Target, a DUF5071 domain-containing protein from Bacillales: MIKKMDRAQVLPLLPSLLEWIQDMNWPVARGVLELLLTFPEEIVPHVQNVLTLSDDDSWKYFILNHLVNYLPLESRMQFKEYLTRVAEAPTESELYEELNEIAKEILDTI

Starting antibody Fv, numbered sequentially along each chain: VH: QVQLQQPGSELVRPGASVKLSCKASGYSLKNRFIHWVKQRPGQGLEWIGNIFTSDGDTNYNEKFKRKATLTVDTSSNTAYMELSSLTSEDSAVYFCTVDLRPYWGQGTSVTVSS VL: DVVMTQTPLSLPVSLGDQASISCRSSQSLESPIGPIQLHWYLQKPGQSPKLLIYKVSNRYSGVPDRFSGSGSGTDFTLKISRVEAEDLGVYFCSQTNLDSATFGGGTKLEIK

Predicted starting complex, target first:
């Protein structure tokens, strides 16, 4: 159903859709992720907000691995500062969740 | 140190079932896919399926839908694969891996023998 | 239902040779929006596969620079510029999407 909305209807929902994925089961979450990937520029500031404001590092790993990893180069580059900090100076939680490793992998493609 | 611990071998009889374990240590399984991969001697790698650890959702290669059942116990950080109605075609090494990343178990060698 | 085809099945070499391994997919692995999810593994006898190259051309940590990956569309190549004894084994390509994966049939790199 969400995939049948036009782009103008979806744009204002991007932050809500990104927030809602966390509570969705995988089949629904996959569909929403595929939709978000059709907004590769517009989703960037909302992902940046999740990465800076959330304290759920397991969720940040999921977002990096399954959303940021699939974005075009121009979008991935906009995470370079965040990814560099996580790769070089991870917190204990980020290290346990291996955010430093996924950050290195994304950085290698930039 | 990240490890995916799998038992080394299982000897089972045709027609029986076996449940293989894959225990993670030093690594979070939360919000991860655990994949299982089959390798028969002299053959390549076959993807069996995966399980998403947060909700238990499974995706199977059609070839394995009636052969394999994937589960996860998040409290023990352990994933399981049960193989049913075993035949000689099921004799293989079975690997688990998290997100198909660098962390792979060492594999369990299942031998189906009468 | 992506099929990955590797050639050759066996690649005999002398130490110091260049080696080249091909991986072809039954459909394009191009993403309109992101990097190609094509990866290479090395499996030595009695061991699990070890990641070498991810996303076509990126070497995993600790992988020597004599390994390189390239390709696009349906055609991908792993090259070893100067084969060493530790490089012997079976090489697999793989492709992944959000909830599935497939593997090539493998290429055995061995001494001739």
């Amino acid at each position: 159903m969400i995939k049948k909305m036009d782009r103008a209807q979806v744009l204002p929902l991007l932050p809500s859709l990104l927030e809602w994925i966390q509570d969705m089961n995988w089949p629904v979450a996959r569909g929403v992720l595929e939709l978000l990937l059709t907004f590769p520029e517009e989703i960037v500031p909302h992902v940046q907000n999740v990465l800076t404001l959330s304290d759920d590092d397991s969720w940040k790993y999921f977002i990096l691995n399954h959303l940021v990893n699939y974005l075009p180069l121009e979008s991935r580059m906009q995470f370079k500062e965040y990814l560099t900090r996580v790769a070089e100076a991870p917190t204990e939680s980020e290290l346990y969740e291996e955010l430093n490793e996924i950050a290195k992998e994304i950085l290698d493609t930039i | 140190q990240v490890q995916l611990q799998q038992p080394g071998s299982e000897l089972v009889r045709p027609g029986a079932s076996v449940k293989l374990s894959c225990k993670a240590s030093g690594y979070s399984l939360k919000n991860r896919f655990i994949h299982w991969v089959k390798q028969r001697p002299g053959q390549g790698l076959e993807w069996i399926g995966n399980i998403f650890t947060s909700d238990g959702d499974t995706n199977y290669n059609e070839k394995f839908k009636r052969k394999a059942t994937l589960t996860v116990d998040t409290s023990s950080n352990t994933a399981y694969m049960e193989l049913s109605s075993l035949t000689s075609e099921d004799s293989a090494v079975y690997f688990c891996t998290v997100d198909l990343r660098p962390y792979w178990g060492q594999g369990t060698s299942v031998t189906v023998s009468s | 239902d992506v099929v990955m085809t590797q050639t050759p099945l066996s690649l005999p070499v002398s130490l110091g040779d260049q080696a080249s391994i091909s991986c072809r997919s039954s459909q394009s692995l191009e993403s309109p929006i992101g990097p190609i999810q094509l990866h290479w593994y090395l499996q030595k006898p009695g061991q699990s596969p070890k990641l070498l190259i991810y996303k076509v051309s990126n070497r995993y940590s600790g992988v020597p620079d004599r390994f390189s990956g390239s390709g696009s569309g349906t055609d991908f190549t792993l090259k070893i510029s100067r084969v060493e004894a530790e490089d012997l084994g079976v090489y697999f390509c793989s492709q992944t999407n959000l909830d599935s994966a497939t593997f090539g049939g493998g290429t055995k790199l061995e001494i001739k």

All structures and effects described here come from computation, and none was measured in an experiment.

The first step combined heavy-chain G26->L with light-chain L98->E. Computed binding went down sharply, and the starting design remained the baseline. Heavy-chain G26 had only grazed target Y96, whereas light-chain L98 had rested against target W26, R30 and Y70. A charged glutamate may suit that largely aromatic patch poorly, but the variant could not be placed reliably, so its contacts were unknown.

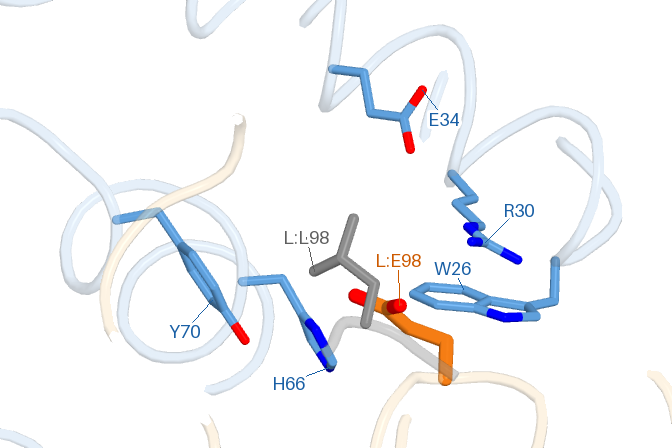
Light-chain L98->E near target W26, R30 and Y70, with the old side chain gray, the new one orange and target residues blue. Each close-up shows one of several predicted models, with close polar atoms joined by dashes; the text goes by what most predictions agree on, which may be fewer bonds.

Heavy-chain F33->R and light-chain D99->Y came next and were predicted to diminish binding, so neither was kept. The phenylalanine had lain against target W26 and H66, and the aspartate had formed a salt bridge with target R30, which tyrosine cannot do. The variant's position on the target was too uncertain to show what replaced these contacts.

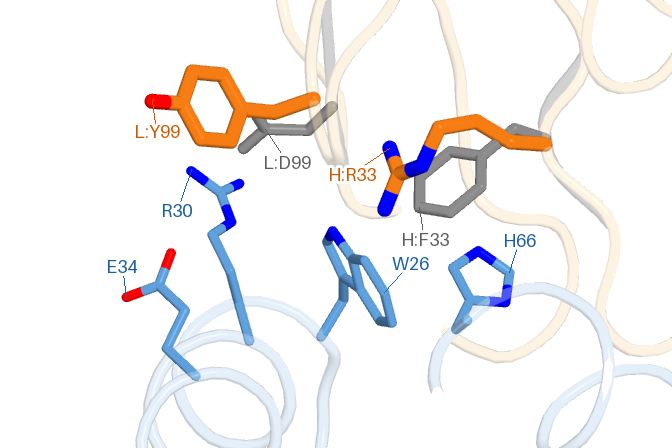
Light-chain D99->Y and heavy-chain F33->R with target W26, R30 and H66.

Step three joined heavy-chain Y27->A and N31->Y with light-chain L98->W. Together they were predicted to boost binding greatly, and this became the baseline. The tryptophan kept leucine's contacts, reached target L33, E34, L37 and H66 as well, and hydrogen-bonded to the H66 backbone. Heavy-chain Y31 gave up a hydrogen bond to target S58 but packed against S58, W59 and F62, while heavy-chain A27 still touched target E98. Both larger rings probably covered hydrophobic surface more fully, though their separate contributions were unknown.

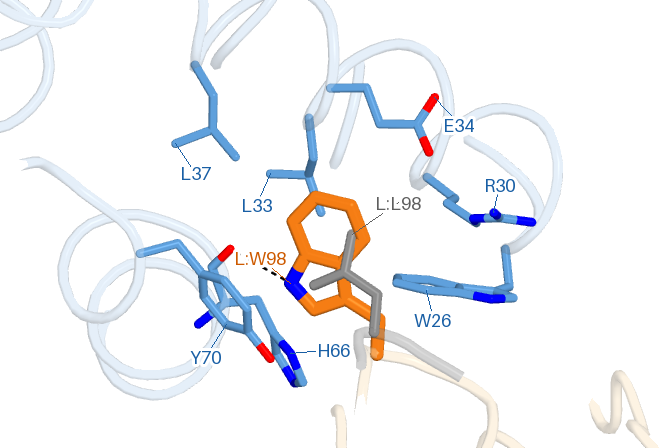
Light-chain L98->W among target W26, R30, L33, E34, L37, H66 and Y70.

With light-chain I33->V, R59->K and W98->I, the antibody was less likely to bind, by the model, and the baseline stood. Isoleucine retained only target W26 and R30 from tryptophan's broad footprint and had no side-chain donor for the hydrogen bond. The shorter valine also drew back from target L37 and P72, while light-chain position 59 stayed marginal. Reduced packing was the likely cost.

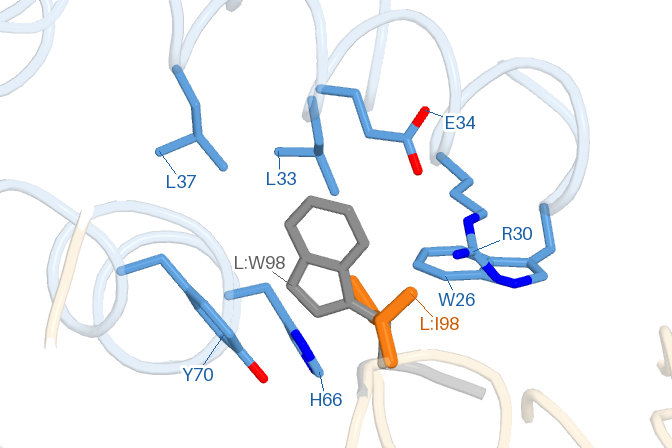
Light-chain W98->I with target W26, R30, L37, H66 and Y70.

Heavy-chain A27->F and D57->G lowered computed binding and were dropped. Phenylalanine touched target E98 just as alanine had, and heavy-chain V2 lost its contact there. Glycine, having no side chain, gave up the aspartate's packing against target W26 and P27.

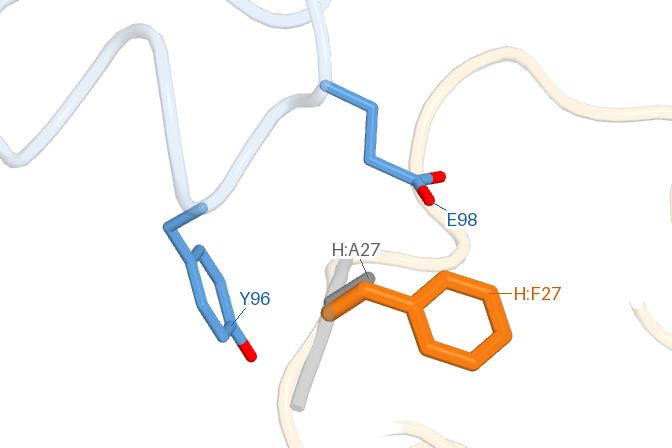
Heavy-chain A27->F beside target Y96 and E98.

Step six paired heavy-chain R32->K with F33->P. The pair was predicted to destabilize the complex severely and was discarded. Lysine preserved arginine's salt bridge to target E97 but not the one to E98. Proline lost the ring's contact with target W26 and only brushed H66. Hydrogen bonds from heavy-chain S28 and D99 also vanished, suggesting a disturbance beyond the two changed residues.

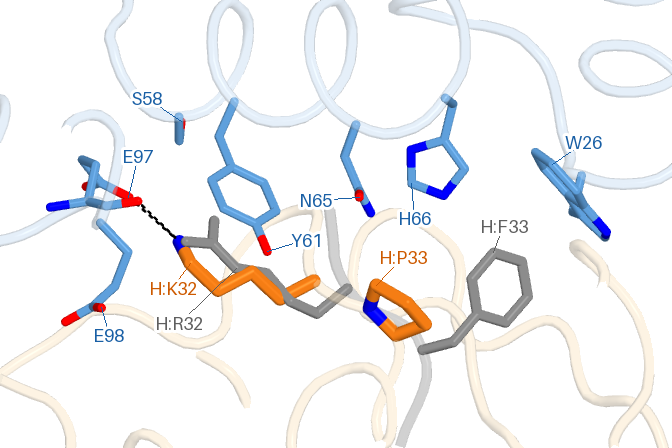
Heavy-chain R32->K and F33->P with target W26, H66, E97 and E98.

For heavy-chain F33->L and D55->S plus light-chain D99->S, computed binding fell steeply, leaving the baseline in place. All three original residues had engaged target W26: the phenylalanine by packing, the heavy-chain aspartate by a backbone hydrogen bond, and the light-chain aspartate by a hydrogen bond alongside its salt bridge to target R30. Shrinking them together may have undermined that site, although no dependable structure emerged to confirm it.

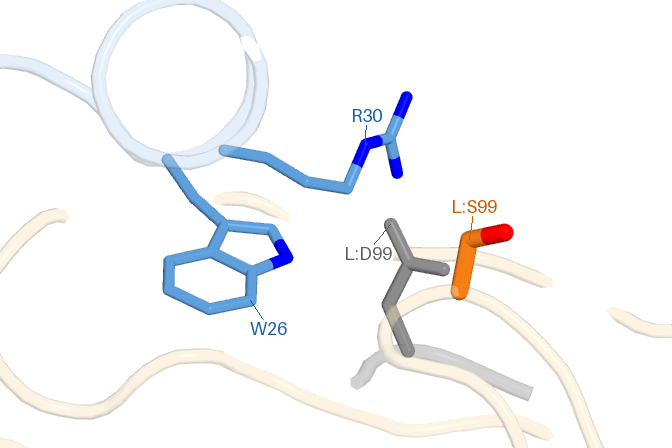
Light-chain D99->S near target W26 and R30.

The next step brought heavy-chain Y31->F and R32->Y together with light-chain Y54->R. By the model, this variant was much less likely to bind, and it was set aside. Heavy-chain F31 kept its predecessor's packing and added target Q22. Heavy-chain Y32 still hydrogen-bonded to target E97 but could not form salt bridges. Light-chain R54 gained a salt bridge to target E105 while surrendering tyrosine's hydrogen bonds to the E105 backbone and D108. The new charge pairing apparently could not offset these losses.

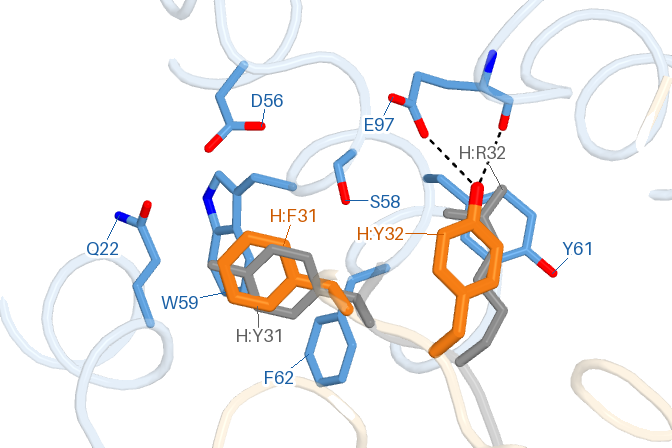
Heavy-chain Y31->F and R32->Y with target S58, W59, Y61, F62 and E97.

Heavy-chain R101->K and light-chain N97->D were predicted to stabilize the complex, and both entered the baseline. Lysine packed less against target E105 than arginine had, yet kept the salt bridge to it and the hydrogen bond to target N65. The asparagine had scarcely reached target Y70, whereas aspartate formed a salt bridge with target R30. A second acid beside that arginine was a plausible source of the gain, though it was not tested alone.

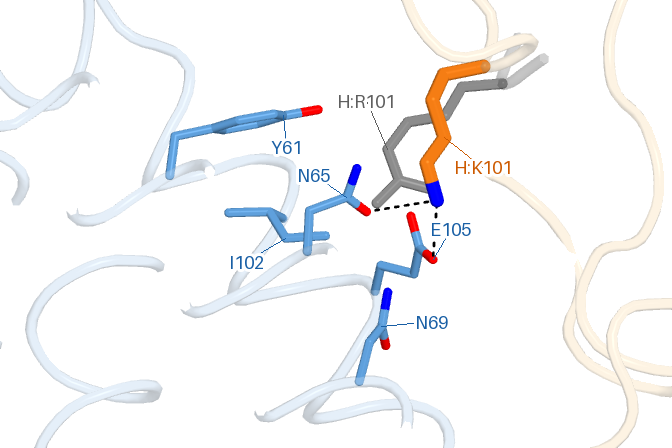
Heavy-chain R101->K near target N65 and E105.

Step ten combined heavy-chain D55->Y with light-chain I33->V and D97->R. Computed binding went down, and the baseline held. Tyrosine exchanged the hydrogen bond to the target W26 backbone for bonds to the Q22 and D23 backbones, and valine touched target P72 in place of L37. The arginine lost the salt bridge and found no stable partner, as might be expected of a positive charge near target R30.

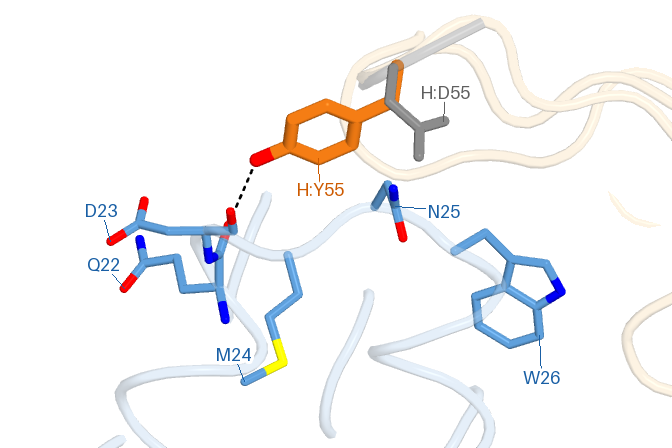
Heavy-chain D55->Y along target Q22, D23, M24, N25 and W26.

Changing heavy-chain R32->Y and D99->E was predicted to diminish binding substantially, so neither change stayed. The longer glutamate made new hydrogen bonds to target N65 and H66. However, tyrosine again removed the salt bridge to target E97, and light-chain D97 lost its own to target R30. Those charge pairs may have mattered more than the added bonds.

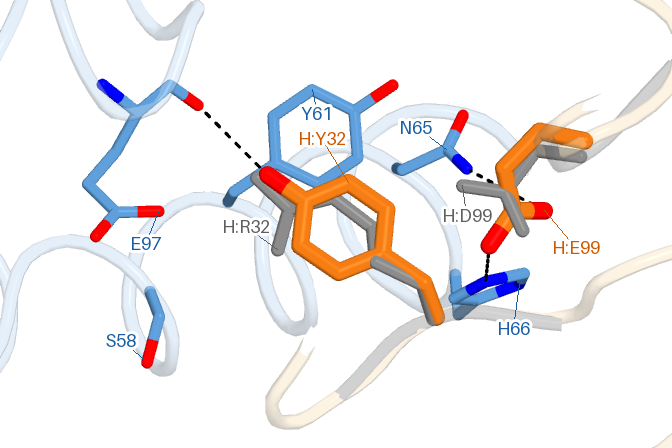
Heavy-chain R32->Y and D99->E with target N65, H66 and E97.

With heavy-chain F52->Y and light-chain Y60->A, computed binding went up, giving a new baseline. Heavy-chain Y52 lay against target W26 and F62 just as phenylalanine had, and light-chain A60 shed a faint contact with target E101. Elsewhere, heavy-chain S28 gained packing against target E97, and light-chain I33 against target P72. These small shifts did not clearly explain the improvement.

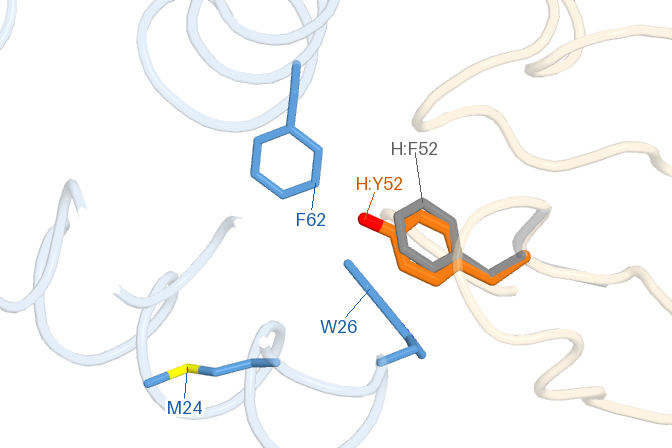
Heavy-chain F52->Y beside target W26 and F62.

Heavy-chain S28->K was then tried with light-chain G34->I and W98->Y. A large predicted destabilization of the complex ruled the set out. Serine had hydrogen-bonded to target E97 and, backbone to backbone, to Y96, while lysine hardly touched either. Isoleucine added packing against target Y70. Tyrosine kept the bond to the target H66 backbone, but its smaller ring missed E34 and L37.

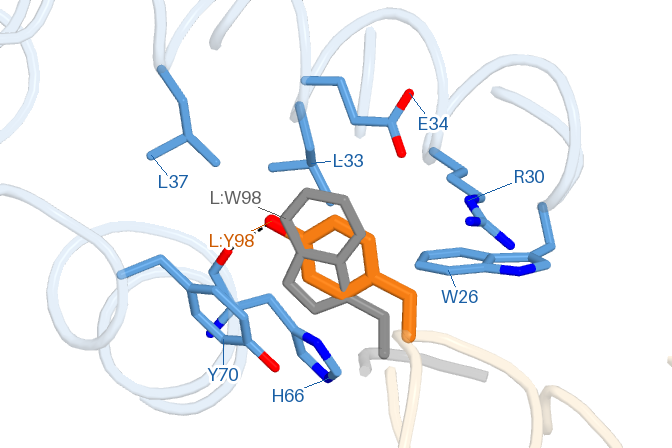
Light-chain W98->Y with target W26, R30, E34, L37, H66 and Y70.

Step fourteen made heavy-chain G26->K and A27->F along with light-chain D99->S. The result was far less likely to bind, by the model, and was not carried forward. Neither larger heavy-chain residue found a new partner, and heavy-chain V2 lost its hold on target E98, although heavy-chain R32 and Y103 gained bonds there. Serine let go of target W26 and reduced the R30 salt bridge to a hydrogen bond, probably a poorer match for that charge.

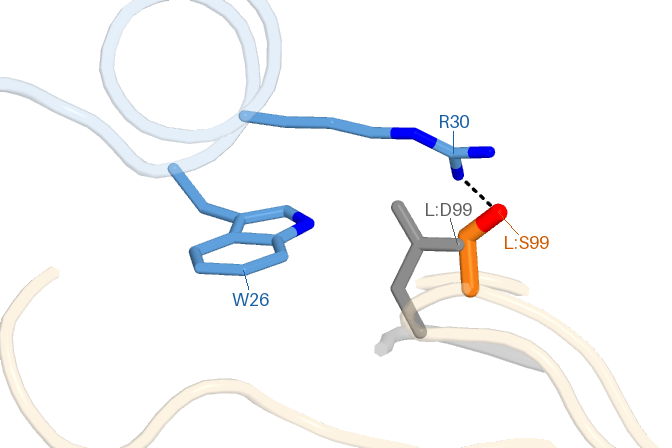
Light-chain D99->S beside target W26 and R30.

Heavy-chain S28->R and D55->N sent computed binding down markedly, and the baseline was retained. Arginine formed a salt bridge with target E97 but lost serine's close contacts with Y96. Asparagine bonded to the backbone of target M24 instead of W26. As with lysine earlier, a long side chain at heavy-chain position 28 seemed incompatible with the loop's snug fit.

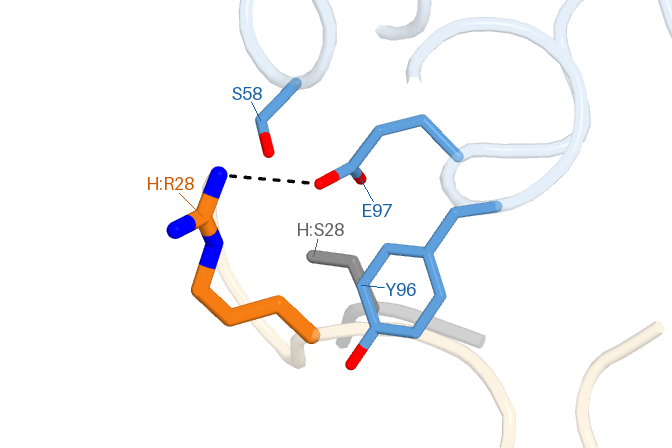
Heavy-chain S28->R near target Y96 and E97.

Heavy-chain R32->M and F33->L were predicted to destabilize the complex strongly and were rejected. Methionine had no charge to offer target E97, and leucine had no ring to lay against target W26 and H66. This reading rested on the old contacts, since the variant's placement was unreliable.

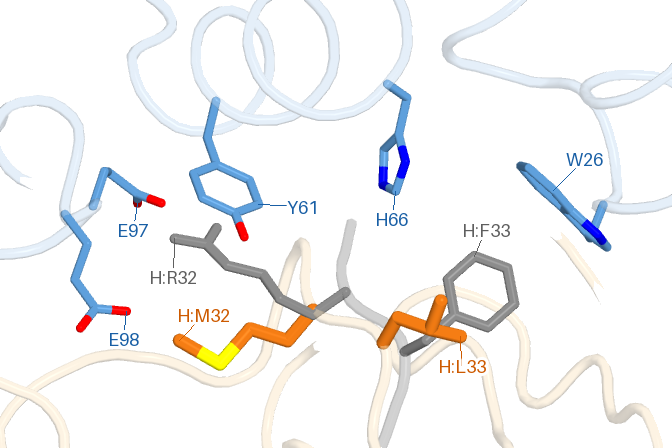
Heavy-chain R32->M and F33->L, laid onto the earlier design's pose, with target W26, H66 and E97.

Combining heavy-chain D55->H with light-chain N58->D and W98->Y was predicted to diminish binding greatly, so the baseline stayed. Histidine moved the backbone hydrogen bond from target W26 to M24. The new aspartate sat against target D108, where like charges may repel, and tyrosine once more fell short of target E34 and L37. Heavy-chain S28 also lost its grip on target Y96.

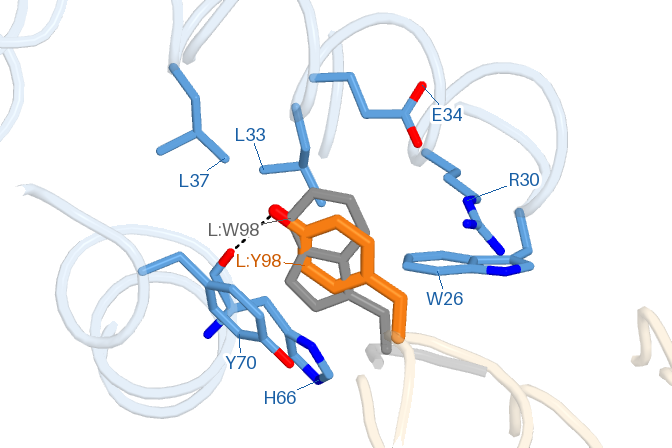
Light-chain W98->Y among target W26, R30, L33, E34, L37, H66 and Y70.

The best design came from step twelve and carried heavy-chain Y27->A, N31->Y, F52->Y and R101->K with light-chain Y60->A, N97->D and L98->W. Its modelled interface was confident, and its computed binding was far above that of the start.

Final sequence: VH: QVQLQQPGSELVRPGASVKLSCKASGASLKYRFIHWVKQRPGQGLEWIGNIYTSDGDTNYNEKFKRKATLTVDTSSNTAYMELSSLTSEDSAVYFCTVDLKPYWGQGTSVTVSS VL: DVVMTQTPLSLPVSLGDQASISCRSSQSLESPIGPIQLHWYLQKPGQSPKLLIYKVSNRASGVPDRFSGSGSGTDFTLKISRVEAEDLGVYFCSQTDWDSATFGGGTKLEIK

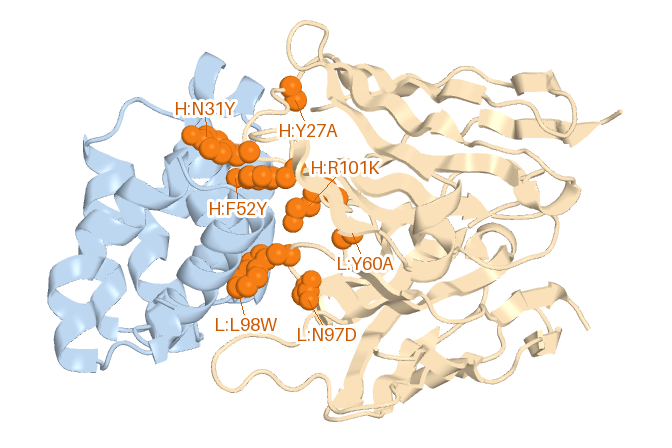
The whole final complex, with the target pale blue, the antibody pale orange and side chains that differ from the start as orange spheres.

Because changes always came in groups, the preferences at single positions were inferences. The predictions favored aromatic side chains on the target's hydrophobic surface: tryptophan at light-chain 98 spanning target W26, L33, L37, H66 and Y70, phenylalanine at heavy-chain 33 against W26 and H66, and tyrosines at heavy-chain 31 and 52 against target F62.

Around that core, they favored complementary charges, with aspartates at light-chain 97 and 99 for target R30, arginine at heavy-chain 32 for target E97, and lysine at heavy-chain 101 for target E105. They also favored keeping the hydrogen bonds of heavy-chain S28 to target Y96 and E97, heavy-chain D55 to the target W26 backbone, and light-chain Y54 to target E105 and D108.

The changes to avoid, by the model, were shrinking light-chain W98, replacing heavy-chain R32 or F33, removing the acids facing target R30, and adding bulk at heavy-chain 26 to 28. A new salt bridge or hydrogen bond did not rescue predicted binding in variants that gave up these established contacts.